# Side chains at the interface: a minibinder for a 2'-5' RNA ligase superfamily protein

Our target was a 2'-5' RNA ligase superfamily protein from Hyphomicrobiales.

Target sequence: MVRDDSPLIVTLRLDQQSFVRFNSERERHFPPSRNLVPAHLTMFHHLPGDHCSEIAGQLASVAGRTGPLKLSIPSLRFLGNGVAYNVSGSELIDVREMIARRWSAHLTPQDAQAFRPHVTIQNKVPADAAKALYRRLSEAFKPFDVTGTALQLWRYRGGPWEAAGEFGFEG

Starting binder sequence: MSDLTDEQIKQVLRHFGSPADYMKRLEEFAEEKGVSLEDWVNNPKDPELFKLRKEFYKEEYKKL

Predicted starting complex, target first:
């Protein structure tokens, strides 16, 4: 049996209404052949896959002590070749830091940099298409609220993600 | 026939209970068509794989 070293991804599960909103926008704006994962808020892109049980245990423990996260969407973010929604909320930052501290020696540069939570609805398009979408959405933009409901754990298998656990906020 | 409207796509998405449920159904659809999701990633410009994404939503919509 081959040891499973495939990297782990941690995302924040959002309430159903927010998932429908963001995923429908992703279906409209993300190139269909490149849109293999649902709309998501990534907390960690690359945790060590051979520590899956330990990571899952920590996520379960953190989620058990954490209530649903009240978050805001204050603005859009231009990605150069895409668009995302910025997400803010101090409790999300605290939850992410708690997990990051335990795994600090294993974080890739991407995960070690400052955490700037967002939900991407378009990427991998020409820059002028991204600018047009960004401008159009920004002109009509009104801030809104979303709720974080769980931590989700996934394995990265080279494209689509394989579900590896979900830990609802119960605290 | 014609592509689904944005509202029809939202109706499909409301039917999924979670992102994991969405991924499971997408994987089942790909298996039915004889294509792995890994192959979609490795062949992002393949026109047949591009069409399968739209077929997924149409098939899920028919189940509503």
């Amino acid at each position: 049996m081959v040891r499973d070293d495939s990297p782990l991804i941690v995302t924040l599960r959002l309430d159903q209404q927010s998932f429908v909103r963001f995923n429908s926008e992703r279906e409209r704006h993300f190139p269909p052949s490149r849109n293999l994962v649902p709309a998501h808020l990534t907390m960690f892109h690359h945790l060590p896959g051979d520590h899956c049980s330990e990571i899952a245990g920590q996520l379960a423990s953190v989620a058990g002590r954490t209530g649903p996260l009240k978050l805001s969407i204050p603005s859009l973010r231009f990605l150069g070749n895409g668009v995302a929604y910025n997400v803010s909320g101090s409790e999300l930052i605290d939850v992410r830091e708690m997990i990051a501290r335990r795994w600090s020696a294993h974080l890739t540069p991407q995960d070690a940099q400052a955490f700037r939570p967002h939900v991407t609805i378009q990427n991998k398009v020409p820059a002028d298409a991204a600018k047009a979408l960004y401008r159009r959405l920004s002109e009509a933009f009104k801030p809104f609220d979303v709720t974080g409901t769980a931590l989700q754990l996934w394995r990265y298998r080279g494209g689509p993600w394989e579900a590896a656990g979900e830990f609802g906020f119960e605290g | 026939m014609s592509d689904l409207t944005d509202e029809q796509i939202k109706q499909v998405l409301r039917h999924f209970g979670s992102p994991a449920d969405y991924m499971k159904r997408l994987e089942e659809f790909a298996e039915e068509k004889g294509v792995s999701l890994e192959d979609w990633v490795n062949n992002p410009k393949d026109p047949e794989l591009f069409k399968l994404r739209k077929e997924f939503y149409k098939e899920e919509y028919k189940k509503l």

All the structures and binding effects described here were predicted by computation, and none was measured.

## 1. L13M

The first variant, L13M, ranked far worse than the starting sequence. Leu13, in the binder's first helix, had rested against target Val20, Asn23 and Ser24, and with methionine the binder could not be placed reliably. Both residues are hydrophobic, so leucine's shorter, branched shape probably mattered.

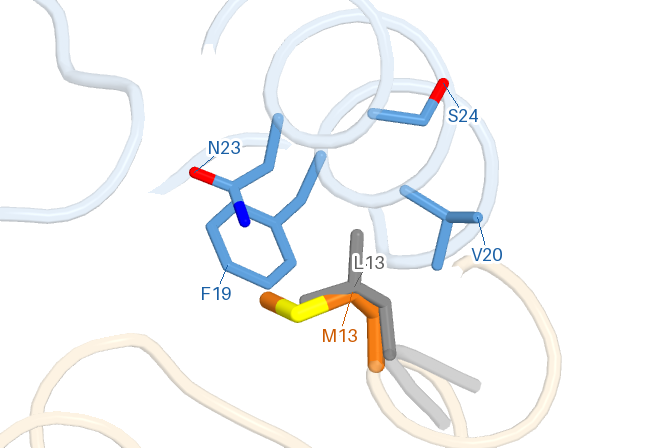
L13M near target Val20, Asn23 and Ser24, with the old side chain gray, the new one orange and target residues blue. Throughout, dashed lines are the polar contacts of just the one model drawn; the description keeps to bonds found in a majority of the models.

## 2. D6R and F50Y

With D6R and F50Y together, computed binding went down sharply. Binder Asp6 had formed a salt bridge with target Arg28, while Phe50, in helix 4, had lain against target Pro32 and Ser33. No dependable complex emerged. Arginine facing arginine suggests repulsion, but we cannot separate that from the added tyrosine hydroxyl.

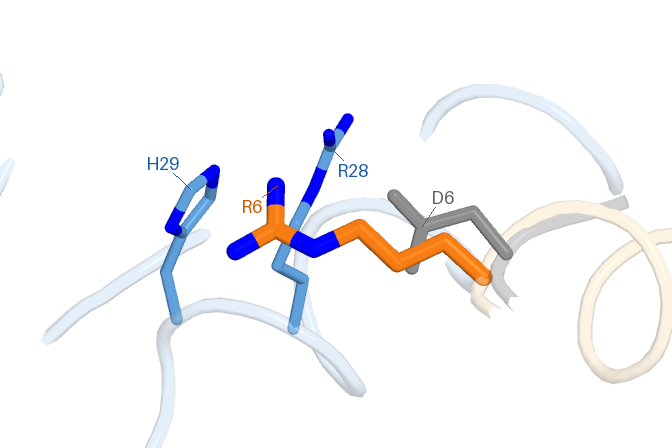
D6R beside target Arg28 and His29, with the variant laid onto the parent's pose.

## 3. K45D

K45D was computed to be favorable. Lys45, in a binder loop, had lacked a lasting partner, whereas aspartate formed a salt bridge with target Arg34. Reversing the charge apparently put an idle position to work, and this variant became the parent sequence.

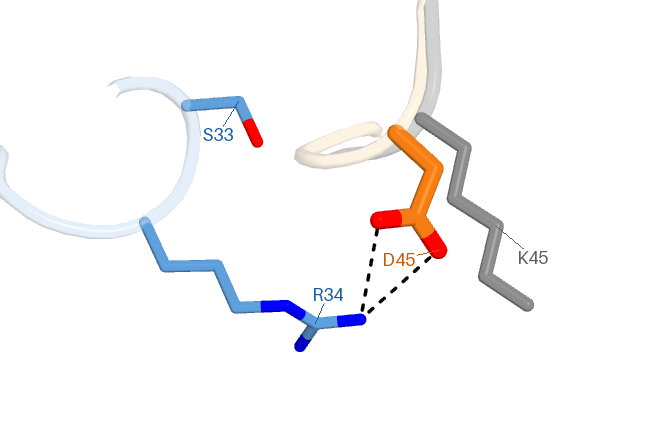
K45D with target Ser33 and Arg34.

## 4. R14K

Predicted affinity decreased with R14K, in helix 1. Lysine kept arginine's contact with target Val20 and showed a backbone hydrogen bond to target Gln16. Elsewhere, however, binder Gly17 lost its backbone hydrogen bond to target Arg13, and binder Met23 and Leu26 parted from target Pro38 and Leu36, respectively. Even this conservative mutation may have shifted how the binder sat.

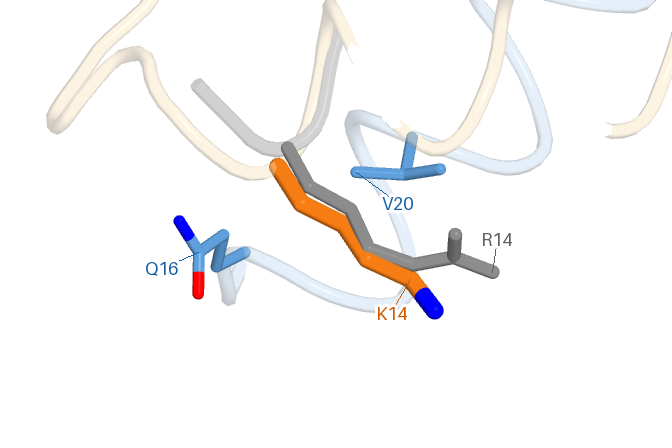
R14K with target Gln16 and Val20.

## 5. S18E and Y22M

The pair S18E and Y22M ranked worse than the parent sequence. Binder loop residue Ser18 had only grazed target Arg13 and Phe19. Glutamate made a salt bridge with that arginine but also approached the target's negative Glu166, and binder Gly17 lost its hydrogen bond. In helix 2, Met22 retained tyrosine's contacts with target Phe19 and Pro38. Either charge repulsion or the missing aromatic ring could have outweighed the new salt bridge.

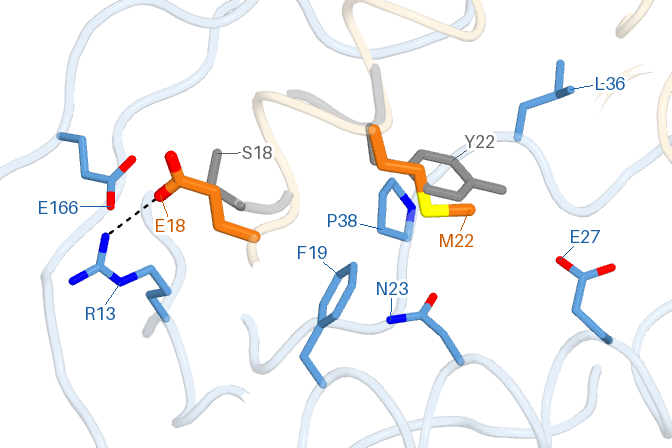
S18E and Y22M among target Arg13, Phe19, Pro38 and Glu166.

## 6. P19Y

P19Y was expected to reduce affinity greatly. Pro19, at the start of binder helix 2, had nestled against target Phe19 and Trp154, and tyrosine left the binding mode uncertain. Proline's compact ring suits both aromatic surfaces and the first turn of a helix, and a bulky replacement may have disturbed either role.

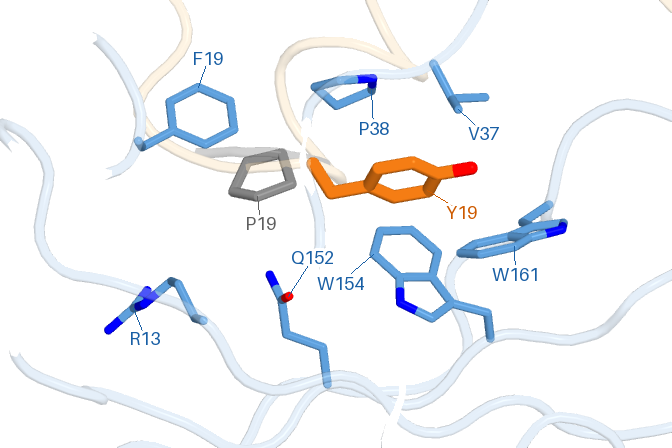
P19Y near target Phe19, Pro38 and Trp154.

## 7. E38H and F50V

Computed binding went up with E38H and F50V. In binder helix 3, Glu38 had merely brushed target Pro160, while histidine settled against target Gly158. Val50 preserved phenylalanine's contacts with target Pro32 and Ser33, so a large ring seemed dispensable there.

Binder Leu13 also reached target Phe19, although binder Gly17 lost its hydrogen bond and binder Arg53 its packing against target Asn35. We cannot credit either mutation alone, and both joined K45D in the parent sequence.

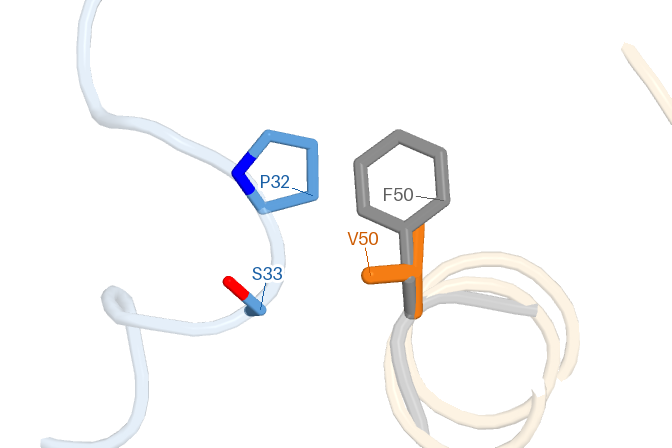
F50V beside target Pro32 and Ser33.

## 8. P19V

P19V was computed to be unfavorable. In the new parent sequence, proline had touched target Arg13, Phe19, Gln152 and Trp154. Valine kept the aromatic partners and reached target Pro38, but gave up Arg13 and Gln152, while binder Met23 lost target Trp154. A small hydrophobic residue, it seems, could not simply stand in for proline.

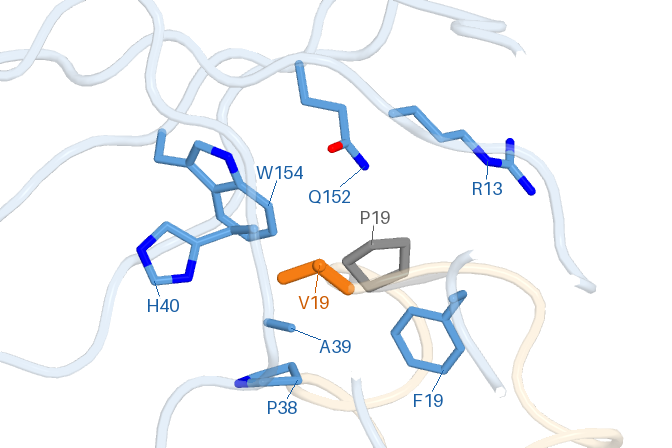
P19V among target Arg13, Phe19, Pro38, Gln152 and Trp154.

## 9. R53D

With R53D, predicted affinity decreased steeply. From binder helix 4, Arg53 had made a salt bridge with target Glu27, leaned on Pro32 and hydrogen-bonded to the backbone of Asn35. The variant gave no trustworthy arrangement, plausibly because aspartate was too short for those contacts and brought a like charge toward Glu27.

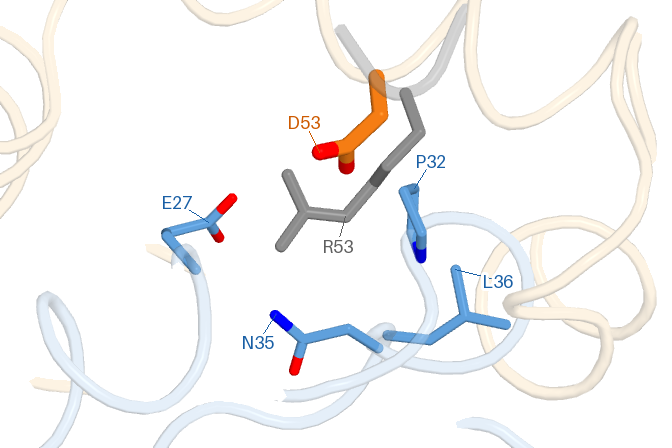
R53D near target Glu27, Pro32 and Asn35, with the variant overlaid on the parent's pose.

## 10. P19Y

P19Y, now on the parent sequence carrying His38 and Val50, again ranked far worse. Proline's fit against target Arg13, Phe19, Gln152 and Trp154 gave way to an unresolved complex. The mutations elsewhere had evidently not made tyrosine acceptable.

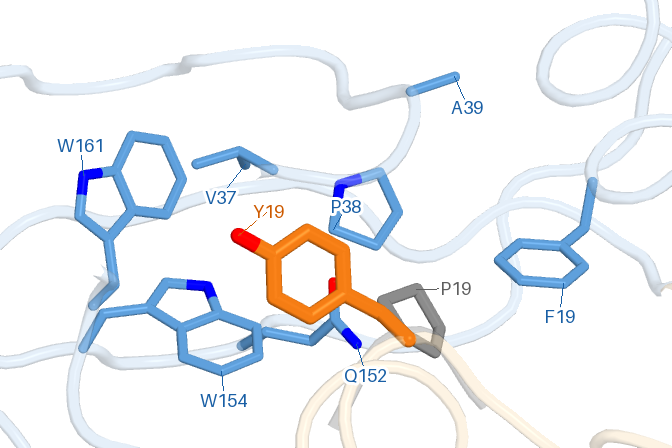
P19Y with target Phe19, Gln152 and Trp154.

## 11. P19Y and H38K

Combining P19Y with H38K was computed to be strongly unfavorable. This time we could see Tyr19 against target Pro38, His40 and Trp154, without proline's contacts to Arg13, Phe19 and Gln152. Binder Tyr22 also lost target Phe19, and binder Met23 lost target Trp154. Lys38 only skimmed the target loop where histidine had met Gly158. Since P19Y alone had fared so poorly, tyrosine was the likelier cause.

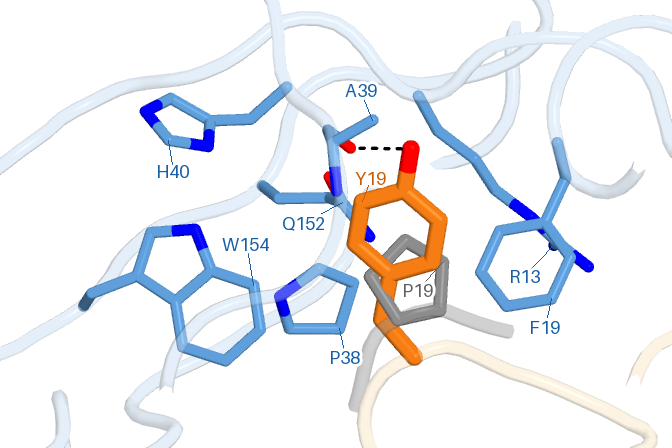
P19Y beside target Pro38, His40 and Trp154.

## 12. Y57F

Predicted affinity increased greatly with Y57F, in helix 4. Tyr57 had both rested on target Glu27 and hydrogen-bonded to it, and phenylalanine kept only the packing. Meanwhile, binder Phe16 gained contact with target Phe19, and binder Gly17 regained its bond to target Arg13. Binder Arg14 lost its backbone bond to target Gln16, and binder His38 left target Gly158.

Why would removing a hydrogen bond help? Perhaps binder Arg53 and Tyr22 already satisfied Glu27, so the hydroxyl cost more to strip of water than it repaid. The contacts alone did not settle this. Y57F was carried into the parent sequence.

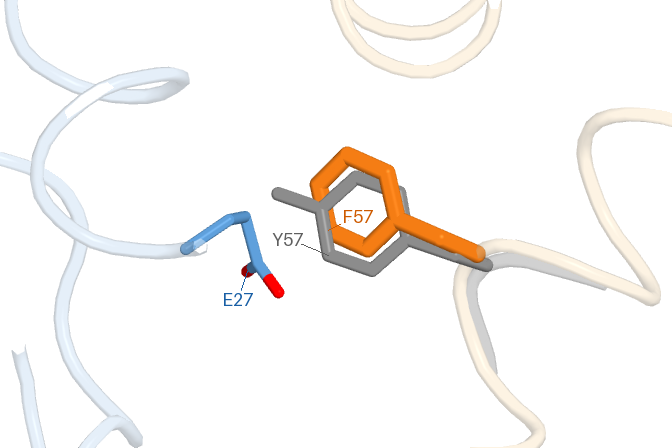
Y57F next to target Glu27.

## 13. L26I

L26I ranked far worse. Leu26, in binder helix 2, had met target Leu36, but isoleucine held no consistent contact. Binder Phe16, Pro19 and Val50 also lost target Phe19, Gln152 and Ser33, respectively. Moving the side-chain branch closer to the backbone may have altered helix packing enough to affect distant parts of the interface.

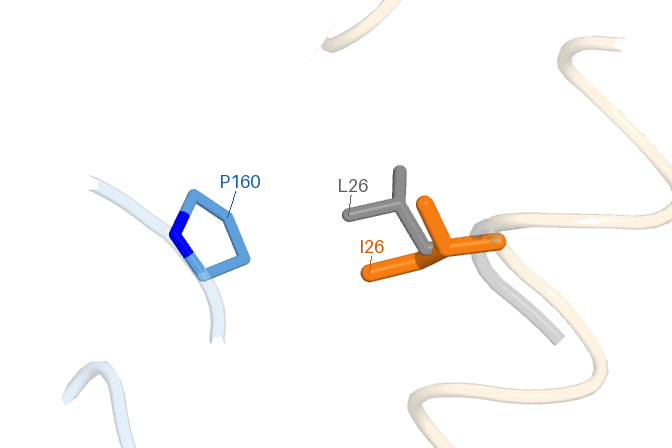
L26I with target Pro160, the parent binder laid onto the variant's pose.

## 14. H38T

H38T left computed binding essentially unchanged. His38 had by now lain against target Gly159, and threonine found no regular partner, while binder Met23 picked up target Val37. The histidine contact probably contributed little, or its loss was offset. The parent sequence kept His38.

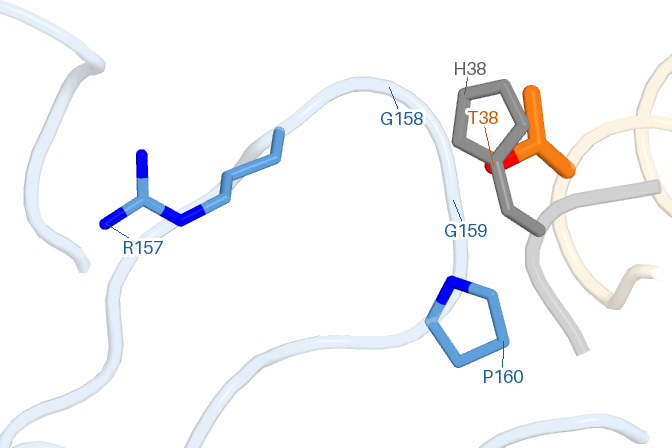
H38T along the target loop from Arg157 to Pro160.

## 15. R53A

R53A was expected to reduce affinity severely. Alanine removed the side chain that had engaged target Glu27, Pro32 and Asn35, and the binder's position became uncertain. Unlike aspartate, alanine added no negative charge, which suggests that losing arginine was damaging in itself.

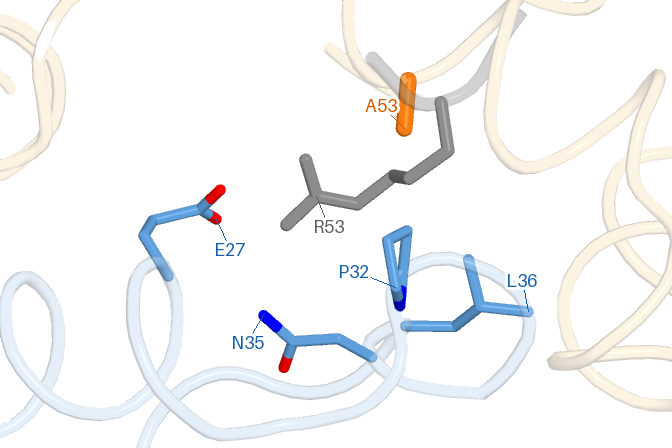
R53A near target Glu27, Pro32 and Asn35, with the variant superimposed on the parent's pose.

## 16. F16Y and Y22R

Computed binding went down a long way with F16Y and Y22R. Binder loop residue Phe16 had touched target Phe19 and made a backbone hydrogen bond to Gln16. Binder Tyr22 had covered target Phe19 and Pro38 while hydrogen-bonding to Glu27. The variant yielded no convincing complex. Arginine may have suited that nonpolar patch poorly, though the new hydroxyl at position 16 could also have contributed.

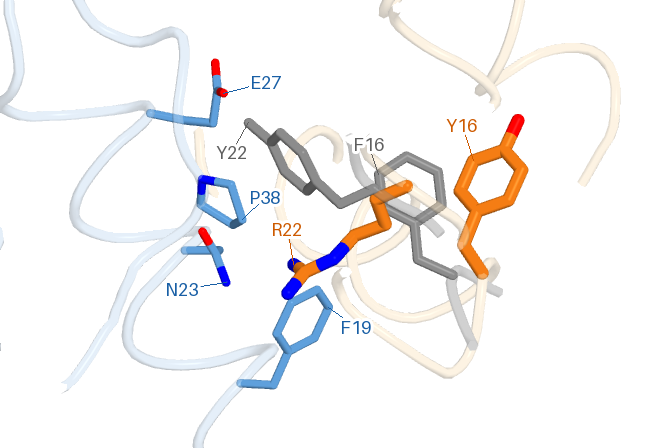
F16Y and Y22R near target Phe19, Glu27 and Pro38, with the variant placed on the parent's pose.

## What the predictions favored

The best design carried E38H, K45D, F50V and Y57F. It ranked far better than the start, and its interface was predicted with confidence.

Final binder sequence: MSDLTDEQIKQVLRHFGSPADYMKRLEEFAEEKGVSLHDWVNNPDDPELVKLRKEFFKEEYKKL

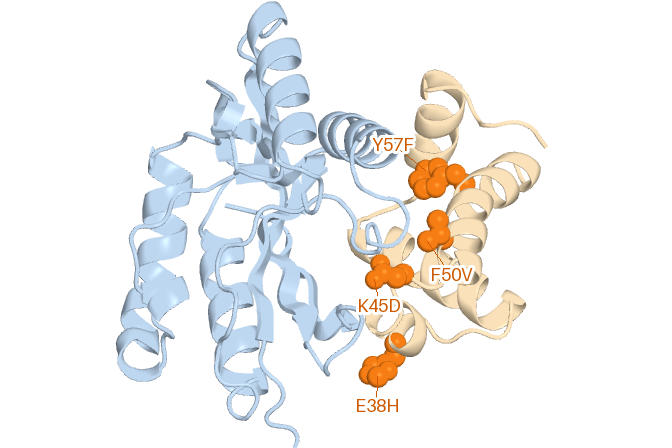
The whole final complex, with the target pale blue, the binder pale orange and side chains that differ from the start as orange spheres.

So what did this target want? The predictions favored closely fitting nonpolar shapes: binder Leu13 against the target helix at Val20, Pro19 against target Phe19 and Trp154, and Leu26 against target Leu36. They also favored complementary charges, with binder Arg53 facing target Glu27 and binder Asp45 facing target Arg34. At binder position 57, phenylalanine was much preferred to tyrosine.

Binder Asp6, opposite target Arg28, and the aromatic binder residues Phe16 and Tyr22 looked worth keeping, although they were changed only in paired mutations. Binder positions 38 and 50 seemed more forgiving, accepting threonine and valine, respectively.

The predictions argued against replacing binder Pro19 or Arg53, against even the mild swaps L13M, R14K and L26I and, more tentatively, against placing like charges near target Arg28 or Glu166.